Q: An asparagine at the start of a helix sits in the middle of this site, ringed by antibody loops. The target is dynein light chain roadblock, from jawed vertebrates.

Its sequence is: MVGEAAAVLPGSAEVEETLKRIQSQKGVQGIIVVNSEGIPIKSTMDNSTTIQYAGLMHSFIMKARSTVRDIDPQNDLTFLRIRSKKNEIMVAPDKDYFLIVIQNPTE

The starting antibody Fv is: VH: QVQLVQSGAEVKKPGASVKVSCKASGYTFTDYFMEWVRQAPRQGLEWMGEINLNFGTTRLNQKFKDRVTMTRDTSTSTVYMELSSLRSEDTAVYYCARSGFYIPSLYWGQGTLVTVSS VL: DIVMTQTPLSLSVTPGQPASISCRSSQSLLLLKGRNYLYWYLHKPGQPPQLLIYEASNRASGVPDRFSGSGSGTDFTLKISRVEAEDVGVYYCMQGLKTPLTFGGGTKVEIK

Structure prediction before any mutation:
Amino acid sequence: MVGEAAAVLPGSAEVEETLKRIQSQKGVQGIIVVNSEGIPIKSTMDNSTTIQYAGLMHSFIMKARSTVRDIDPQNDLTFLRIRSKKNEIMVAPDKDYFLIVIQNPTE
Amino acid sequence: QVQLVQSGAEVKKPGASVKVSCKASGYTFTDYFMEWVRQAPRQGLEWMGEINLNFGTTRLNQKFKDRVTMTRDTSTSTVYMELSSLRSEDTAVYYCARSGFYIPSLYWGQGTLVTVSS
Amino acid sequence: DIVMTQTPLSLSVTPGQPASISCRSSQSLLLLKGRNYLYWYLHKPGQPPQLLIYEASNRASGVPDRFSGSGSGTDFTLKISRVEAEDVGVYYCMQGLKTPLTFGGGTKVEIK
């Protein structure tokens, strides 16, 4: 599952190998890795799409993370899934990074 | 030093194809994107498309989608742009430009003049 | 496609005087955290284009501080506080938010 891959991050050949493996899964349209500030580190997609998703999803997941903590300070967000008409976006925090996966909505 | 060195000028007839190369040096080739931008005589700058140098993924200007192909060879750090079914309005200087996530098109090749005439 | 409109089409400037170029986009270029995906380039004859300003207001490395960018959303301005002979060329704004990436029509700056 996409959330499982989020535990393997970043900065080396291991990250690129993980991204290739996830990208090859059925229905995956693209993958973006961002740092804690929403800055893209790696992407399988074009530059402008990467920047747009990185900024928007970082802002969204930070709000989601704070919401989970505000409801229960002993809890923490493990992943966020947004399903829309045309795709599904999964965002998983891992240490100092976030993994963003764009995939077909039935996956 | 970052350098982008493009192939030389070309003269083509309508209906032919042209393939322009862009050889990169001075940086880790696969960490970046390559943009292709052209300028026809007395015209402004026009974006043709982009290739992700790590994964080979492209995004092409729909204006050219059926006529333009972008590829790269990571072993030679070289990017290629091929434009087919050439028309006289394709006469232009073609530039490659390296983009990072935050600073697009910071380093440019010297440009390649392609002239399409009958 | 995001349409980029530049004004004026040309400027004739006395050396040492200021110049101002306007760029307007058909859609907002502002994303969350105040980032504007608007870029300014200078294209001198015989040279490739040169990036001057990224994200609306940040000078690229090596660009003199007489160049400054401002604006947000749909309206942006490039200012040259004191035009020098080396500043002659055609200035373009570009949006980097959505493909196809699009340039303004250009503003030719020349010395009187």

How do the two meet?

A: Every structure and outcome here is computed, and none is measured. Numbering runs sequentially along each chain; H: and L: mark the antibody's heavy and light chains, and target residues have no prefix. That asparagine is N47. The heavy chain covers it, the preceding stretch from I39 to D46, and a helix bearing E16, L19 and K20. The light chain lies along the helix after N47.

Q: In CDR-H1, H:F33 rests against D46 and N47, while in CDR-H3, H:Y102 covers I39 and P40. Which way does affinity move with H:F33->Y/H:Y102->K?

A: Upward, in the prediction, so this mutant becomes the working design. H:Y33 keeps the ring's contacts, adds M45, and hydrogen-bonds to the M45 backbone and T50. H:K102 retains only I39. The new hydroxyl may help, but neither substitution is tested alone.

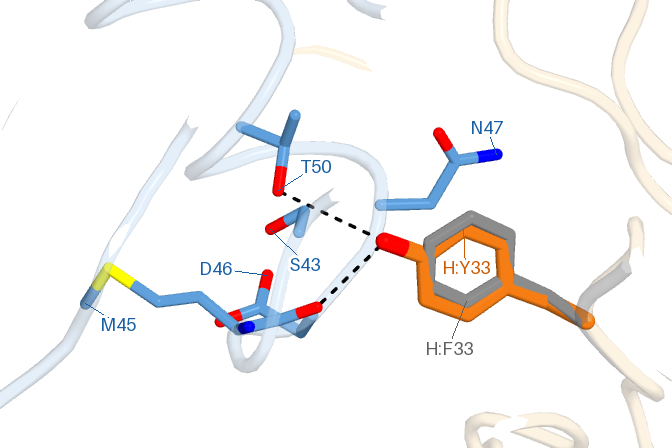
H:F33->Y beside M45, D46, N47 and T50, with the old side chain gray, the new one orange and target residues blue. These views use one predicted model apiece and draw its polar contacts as dashes; the discussion ignores those that don't recur across predictions.

Q: H:Y33 now holds those bonds, and L:R35 in CDR-L1 grazes I51. What happens with H:Y33->Q/L:R35->I?

A: Predicted binding decreases sharply. No reliable pose emerges, so new contacts are unknown. Losing the ring against M45, D46 and N47 is one plausible cause.

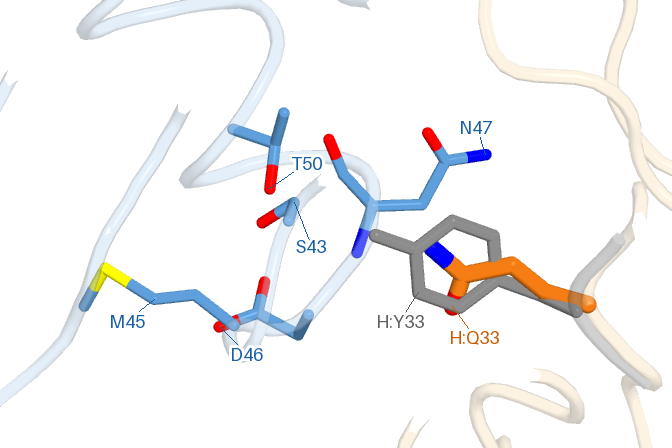
H:Y33->Q near M45, N47 and T50, laid onto the working design's pose.

Q: H:N52 in CDR-H2 hydrogen-bonds to the S43 and M45 backbone, and H:F101 in CDR-H3 nestles among P40, I41, S43 and T50. Your call on H:N52->D/H:F101->M: keep, cut or indifferent?

A: Cut; computed binding is far worse, and the antibody's placement is uncertain. Aspartate cannot donate hydrogen bonds as asparagine does, and methionine lacks a flat ring. Either could matter.

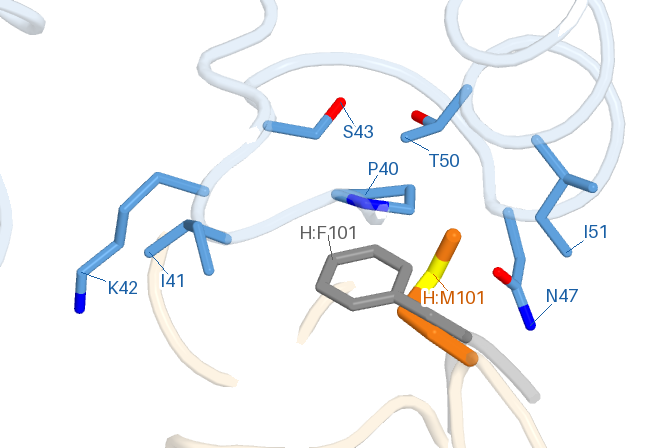
H:F101->M near P40, I41 and T50, overlaid on the working design's pose.

Q: H:N52 has those backbone bonds, while L:L97 in CDR-L3 brushes S48 and Q52. Where does affinity go with H:N52->T/L:L97->D?

A: Steeply downward, as modelled, with no dependable structure. Threonine may be too short to replace the amide's bonds, though the added light-chain charge could contribute.

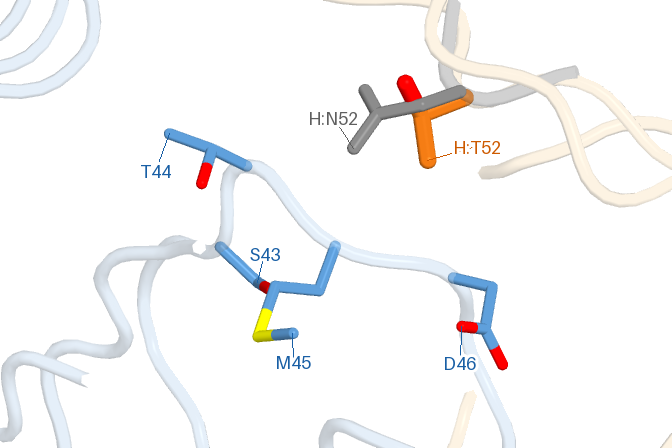
H:N52->T near S43 and M45, laid onto the working design's pose.

Q: Suppose H:Y33->F/H:F101->L goes in, changing the tyrosine bonded to M45 and T50 and the ring against P40 and I41. What happens?

A: Binding is predicted to fall a long way, and the geometry is unresolved. The hydroxyl disappears and leucine offers less surface than phenylalanine, but their effects cannot be separated here.

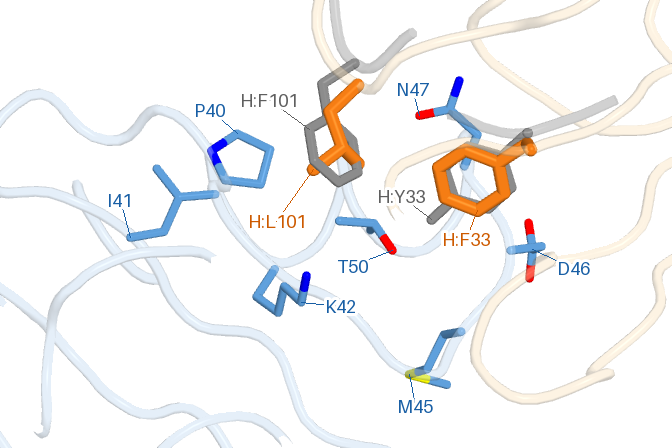
H:Y33->F/H:F101->L with P40, I41, M45 and T50.

Q: H:S99 skims N47, L:R35 skims I51, and H:F101 sits against P40 and its neighbours. What is the call on H:S99->Q/H:F101->V/L:R35->M?

A: Cut; expected binding worsens greatly, without a trustworthy pose. Valine probably cannot span the ring's space, and glutamine might crowd N47.

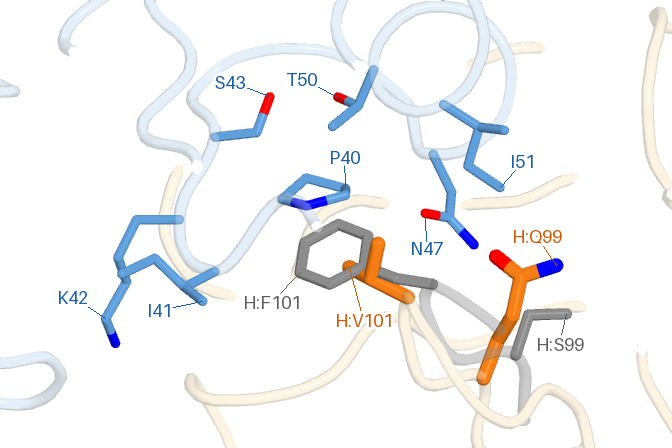
H:S99->Q/H:F101->V with P40, I41, N47 and T50.

Q: Which direction for H:F101->L/L:R35->Q, altering that same ring and the glancing contact with I51?

A: Far downward in predicted affinity, and no clear arrangement forms. H:Y33 is intact this time, so suspicion falls on the lost H:F101 ring, although losing L:R35 remains a possible cause.

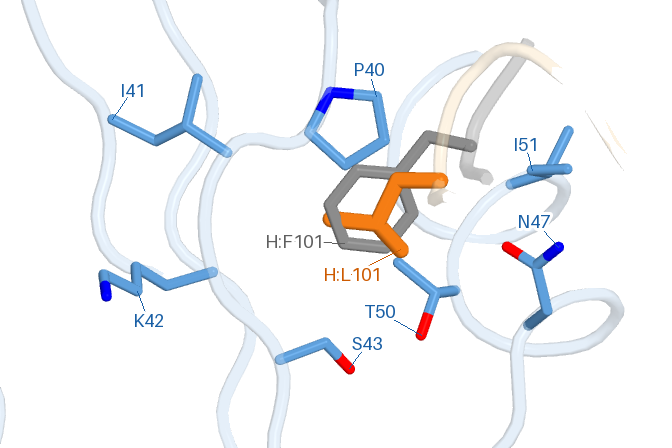
H:F101->L with P40, I41, S43 and T50.

Q: H:E50 in CDR-H2 touches D46 and N47 and bonds to the N47 backbone, despite sharing D46's charge. L:K33 just reaches E37 and H58, and L:K98 just reaches S48 and Q52. What does H:E50->N/L:K33->S/L:K98->L do?

A: Modelled binding drops heavily, leaving no contacts to trust. The glutamate's backbone bond may outweigh its repulsion from D46, but removing the lysines also changes the antibody's charge.

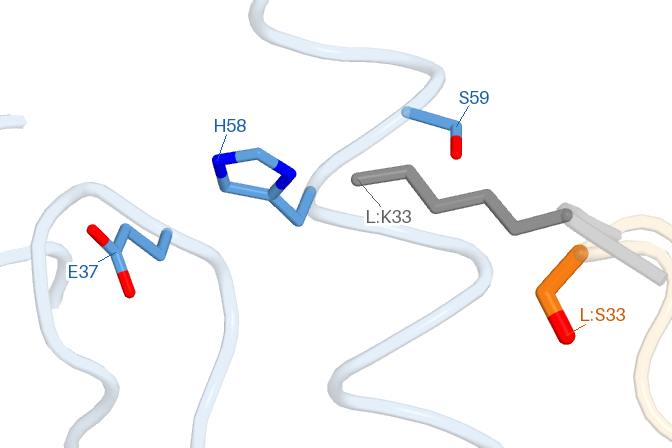
L:K33->S near E37, H58 and S59, overlaid on the working design's pose.

Q: H:Y33 and H:E50 both meet D46 and N47, and H:F101 adjoins P40 and T50. Keep or cut H:Y33->Q/H:E50->N/H:F101->T?

A: Cut; predicted binding is much weaker, and the pose is in doubt. Replacing both rings with polar groups while shortening the glutamate probably strips too much from the centre.

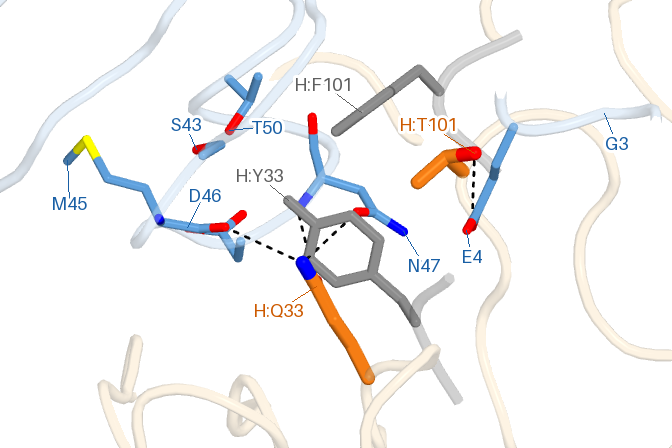
H:Y33->Q/H:F101->T with target residues including M45, D46, N47 and T50.

Q: H:E50 bonds to the backbone of N47, and H:G100 bonds to N47 through its own backbone. Where does H:E50->N/H:G100->N send affinity?

A: Strongly downward, by the computation, with no settled placement. Both substitutions could disturb the hold on N47, one through shorter reach and the other by adding a side chain where glycine has none.

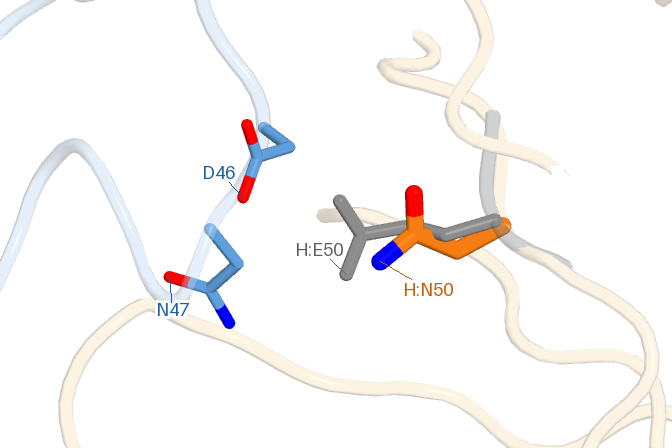
H:E50->N near D46 and N47, laid onto the working design's pose.

Q: H:Y33 and H:N52 both hydrogen-bond to the M45 backbone. What follows from H:Y33->A/H:N52->D?

A: A large decrease in expected binding. The complex is too uncertain to read, but alanine removes the ring, and aspartate would bring negative charge toward backbone carbonyls.

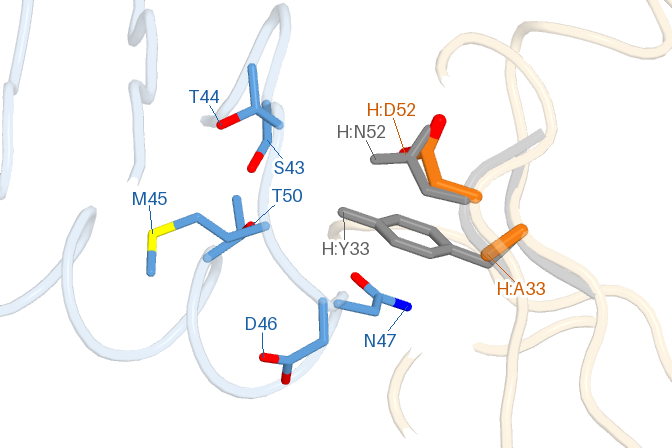
H:Y33->A/H:N52->D near S43, M45 and N47, overlaid on the working design's pose.

Q: H:K102 leans on I39, and L:G96 in CDR-L3 hardly reaches S48. Keep, cut or indifferent on H:K102->Y/L:G96->L?

A: Keep; predicted binding improves, and this mutant is the new working design. The restored H:Y102 contacts P40 and I51. L:L96 lies against I51 and bonds to S48 through its own backbone, and H:F101 now reaches I51 too. Enclosing that hydrophobic side chain is a likely benefit, though the credit belongs to the pair.

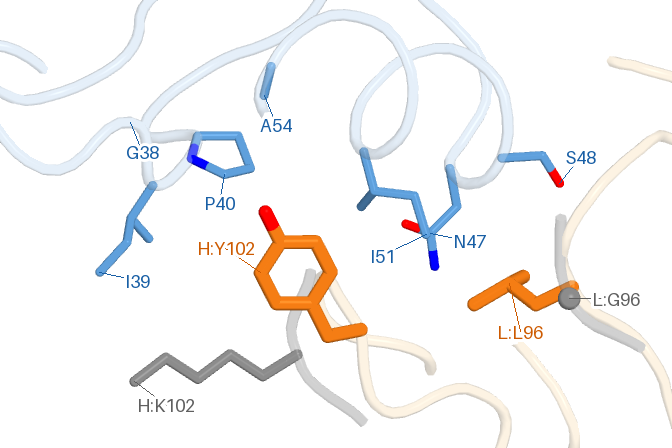
H:K102->Y/L:G96->L with I39, P40, S48 and I51.

Q: H:E50 still bonds to N47, and L:K33 now grazes G55, H58 and S59. Which way with H:E50->D/L:K33->F?

A: Computed affinity goes far downward, and no convincing pose remains. Aspartate keeps the charge but is shorter, suggesting that reach matters. The new light-chain ring may also fit poorly.

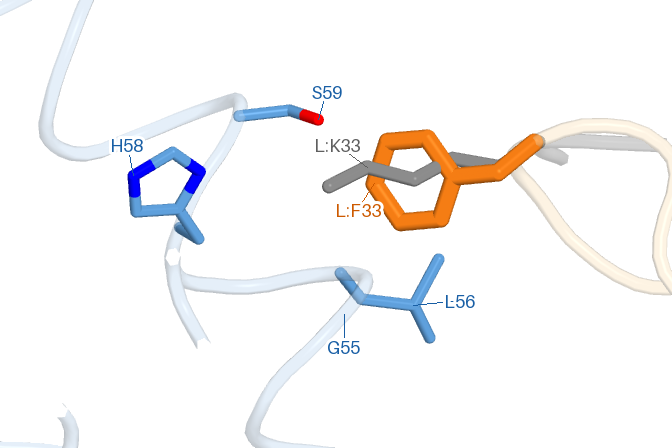
L:K33->F near G55, H58 and S59, laid onto the working design's pose.

Q: H:R59 in CDR-H2 forms a salt bridge with D46, and H:F101 contacts P40, I41, S43, T50 and I51. What happens with H:R59->L/H:F101->L?

A: Predicted binding decreases greatly. H:L59 touches D46 but cannot pair with its charge. H:L101 keeps P40 and I41 and picks up K42, while losing S43, T50 and I51. Elsewhere, H:T57 loses its bond to the T44 backbone and H:Y102 leaves I51, so the loosening appears to spread.

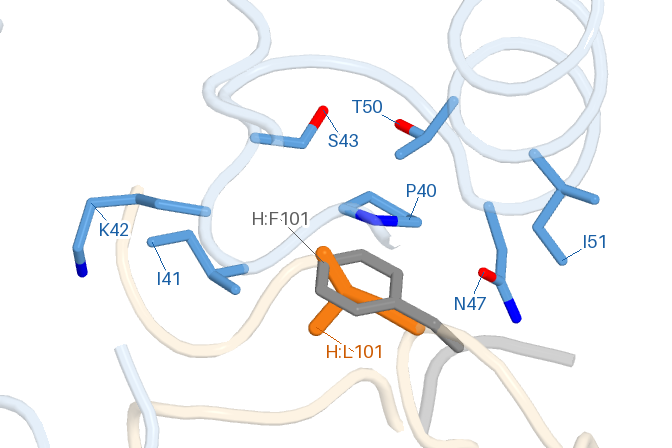
H:F101->L with P40, I41, K42, T50 and I51.

Q: H:F55 in CDR-H2 lies across L19, K20, S43 and T44, and H:E50 meets D46 and N47. Your call on H:E50->D/H:F55->I?

A: Cut; modelled binding worsens severely, with the new contacts undetermined. The shorter acid may miss N47, and branched isoleucine may cover less than the ring does.

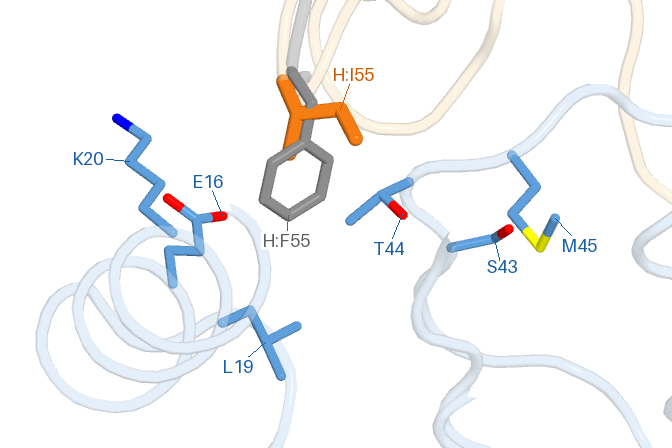
H:F55->I near L19, K20 and T44, overlaid on the working design's pose.

Q: H:Y33 bonds to M45 and T50, H:N54 in CDR-H2 bonds to E16, and H:S105 in CDR-H3 has no lasting target contact. Which direction for H:Y33->F/H:N54->D/H:S105->A?

A: Upward in predicted affinity, and all three substitutions enter the working design. H:F33 gives up the hydroxyl's bonds but stays against D46 and N47. H:D54 forms a salt bridge with K42, though it sits near the like-charged E16. H:A105 makes no steady contact, so contacts cannot explain any part it plays. The salt bridge may drive the gain, but no mutant isolates it.

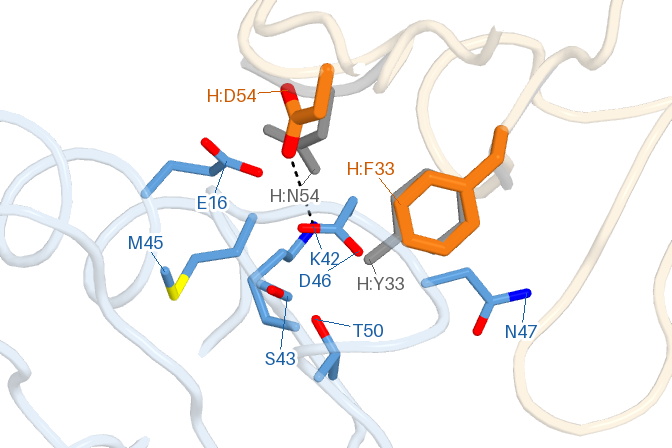
H:Y33->F/H:N54->D with E16, K42, M45, D46 and N47.

Q: H:E50 retains its N47 bond, L:Y37 in CDR-L1 presses on I51, and L:L97 brushes S48. What does H:E50->D/L:Y37->M/L:L97->Y do?

A: Expected binding decreases steeply. H:D50 scarcely reaches D46 and N47, and the backbone bond is gone. L:M37 still contacts I51, while L:Y97 only skims S48 and Q52. The shortened acid is the likeliest cause, though it does not change alone.

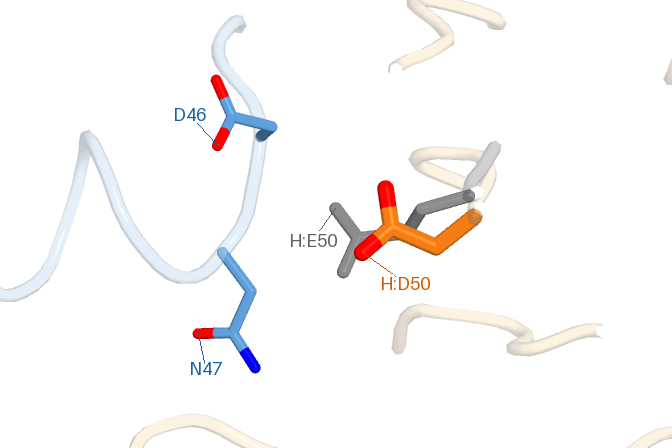
H:E50->D with D46 and N47.

Q: Which design ranks highest overall?

A: The one carrying H:N54->D/H:S105->A/L:G96->L relative to the start, with H:F33 and H:Y102 back as they begin. Its predicted binding is far better than the start's, and its modelled interface is moderately confident.

Its sequence is: VH: QVQLVQSGAEVKKPGASVKVSCKASGYTFTDYFMEWVRQAPRQGLEWMGEINLDFGTTRLNQKFKDRVTMTRDTSTSTVYMELSSLRSEDTAVYYCARSGFYIPALYWGQGTLVTVSS VL: DIVMTQTPLSLSVTPGQPASISCRSSQSLLLLKGRNYLYWYLHKPGQPPQLLIYEASNRASGVPDRFSGSGSGTDFTLKISRVEAEDVGVYYCMQLLKTPLTFGGGTKVEIK

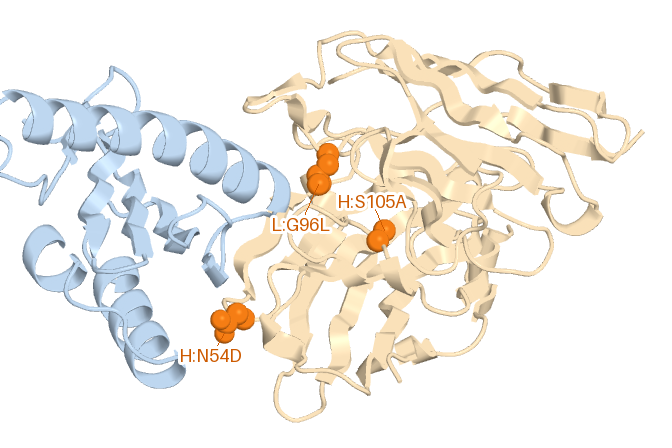
The final complex, with the target pale blue, the antibody pale orange and side chains that differ from the start as orange spheres.

Q: What does this target want from a binder?

A: The predictions favor aromatic rings at H:F101, beside P40 and I41; at H:F55, across L19 and K20; and at H:F33, against D46 and N47, where tyrosine also serves. They favor hydrogen bonds to the target's backbone from H:N52, H:T57 and a full-length H:E50, with H:G100 left small beside N47. Complementary charges pair H:R59 with D46 and H:D54 with K42, while H:Y102, L:Y37 and L:L96 give I51 a hydrophobic cover.

Since every mutant combines substitutions, these preferences are inferences. On that basis, avoid trading the central rings for non-aromatic side chains, replacing the H:N52 amide, or shortening H:E50, even though its charge looks awkward beside D46.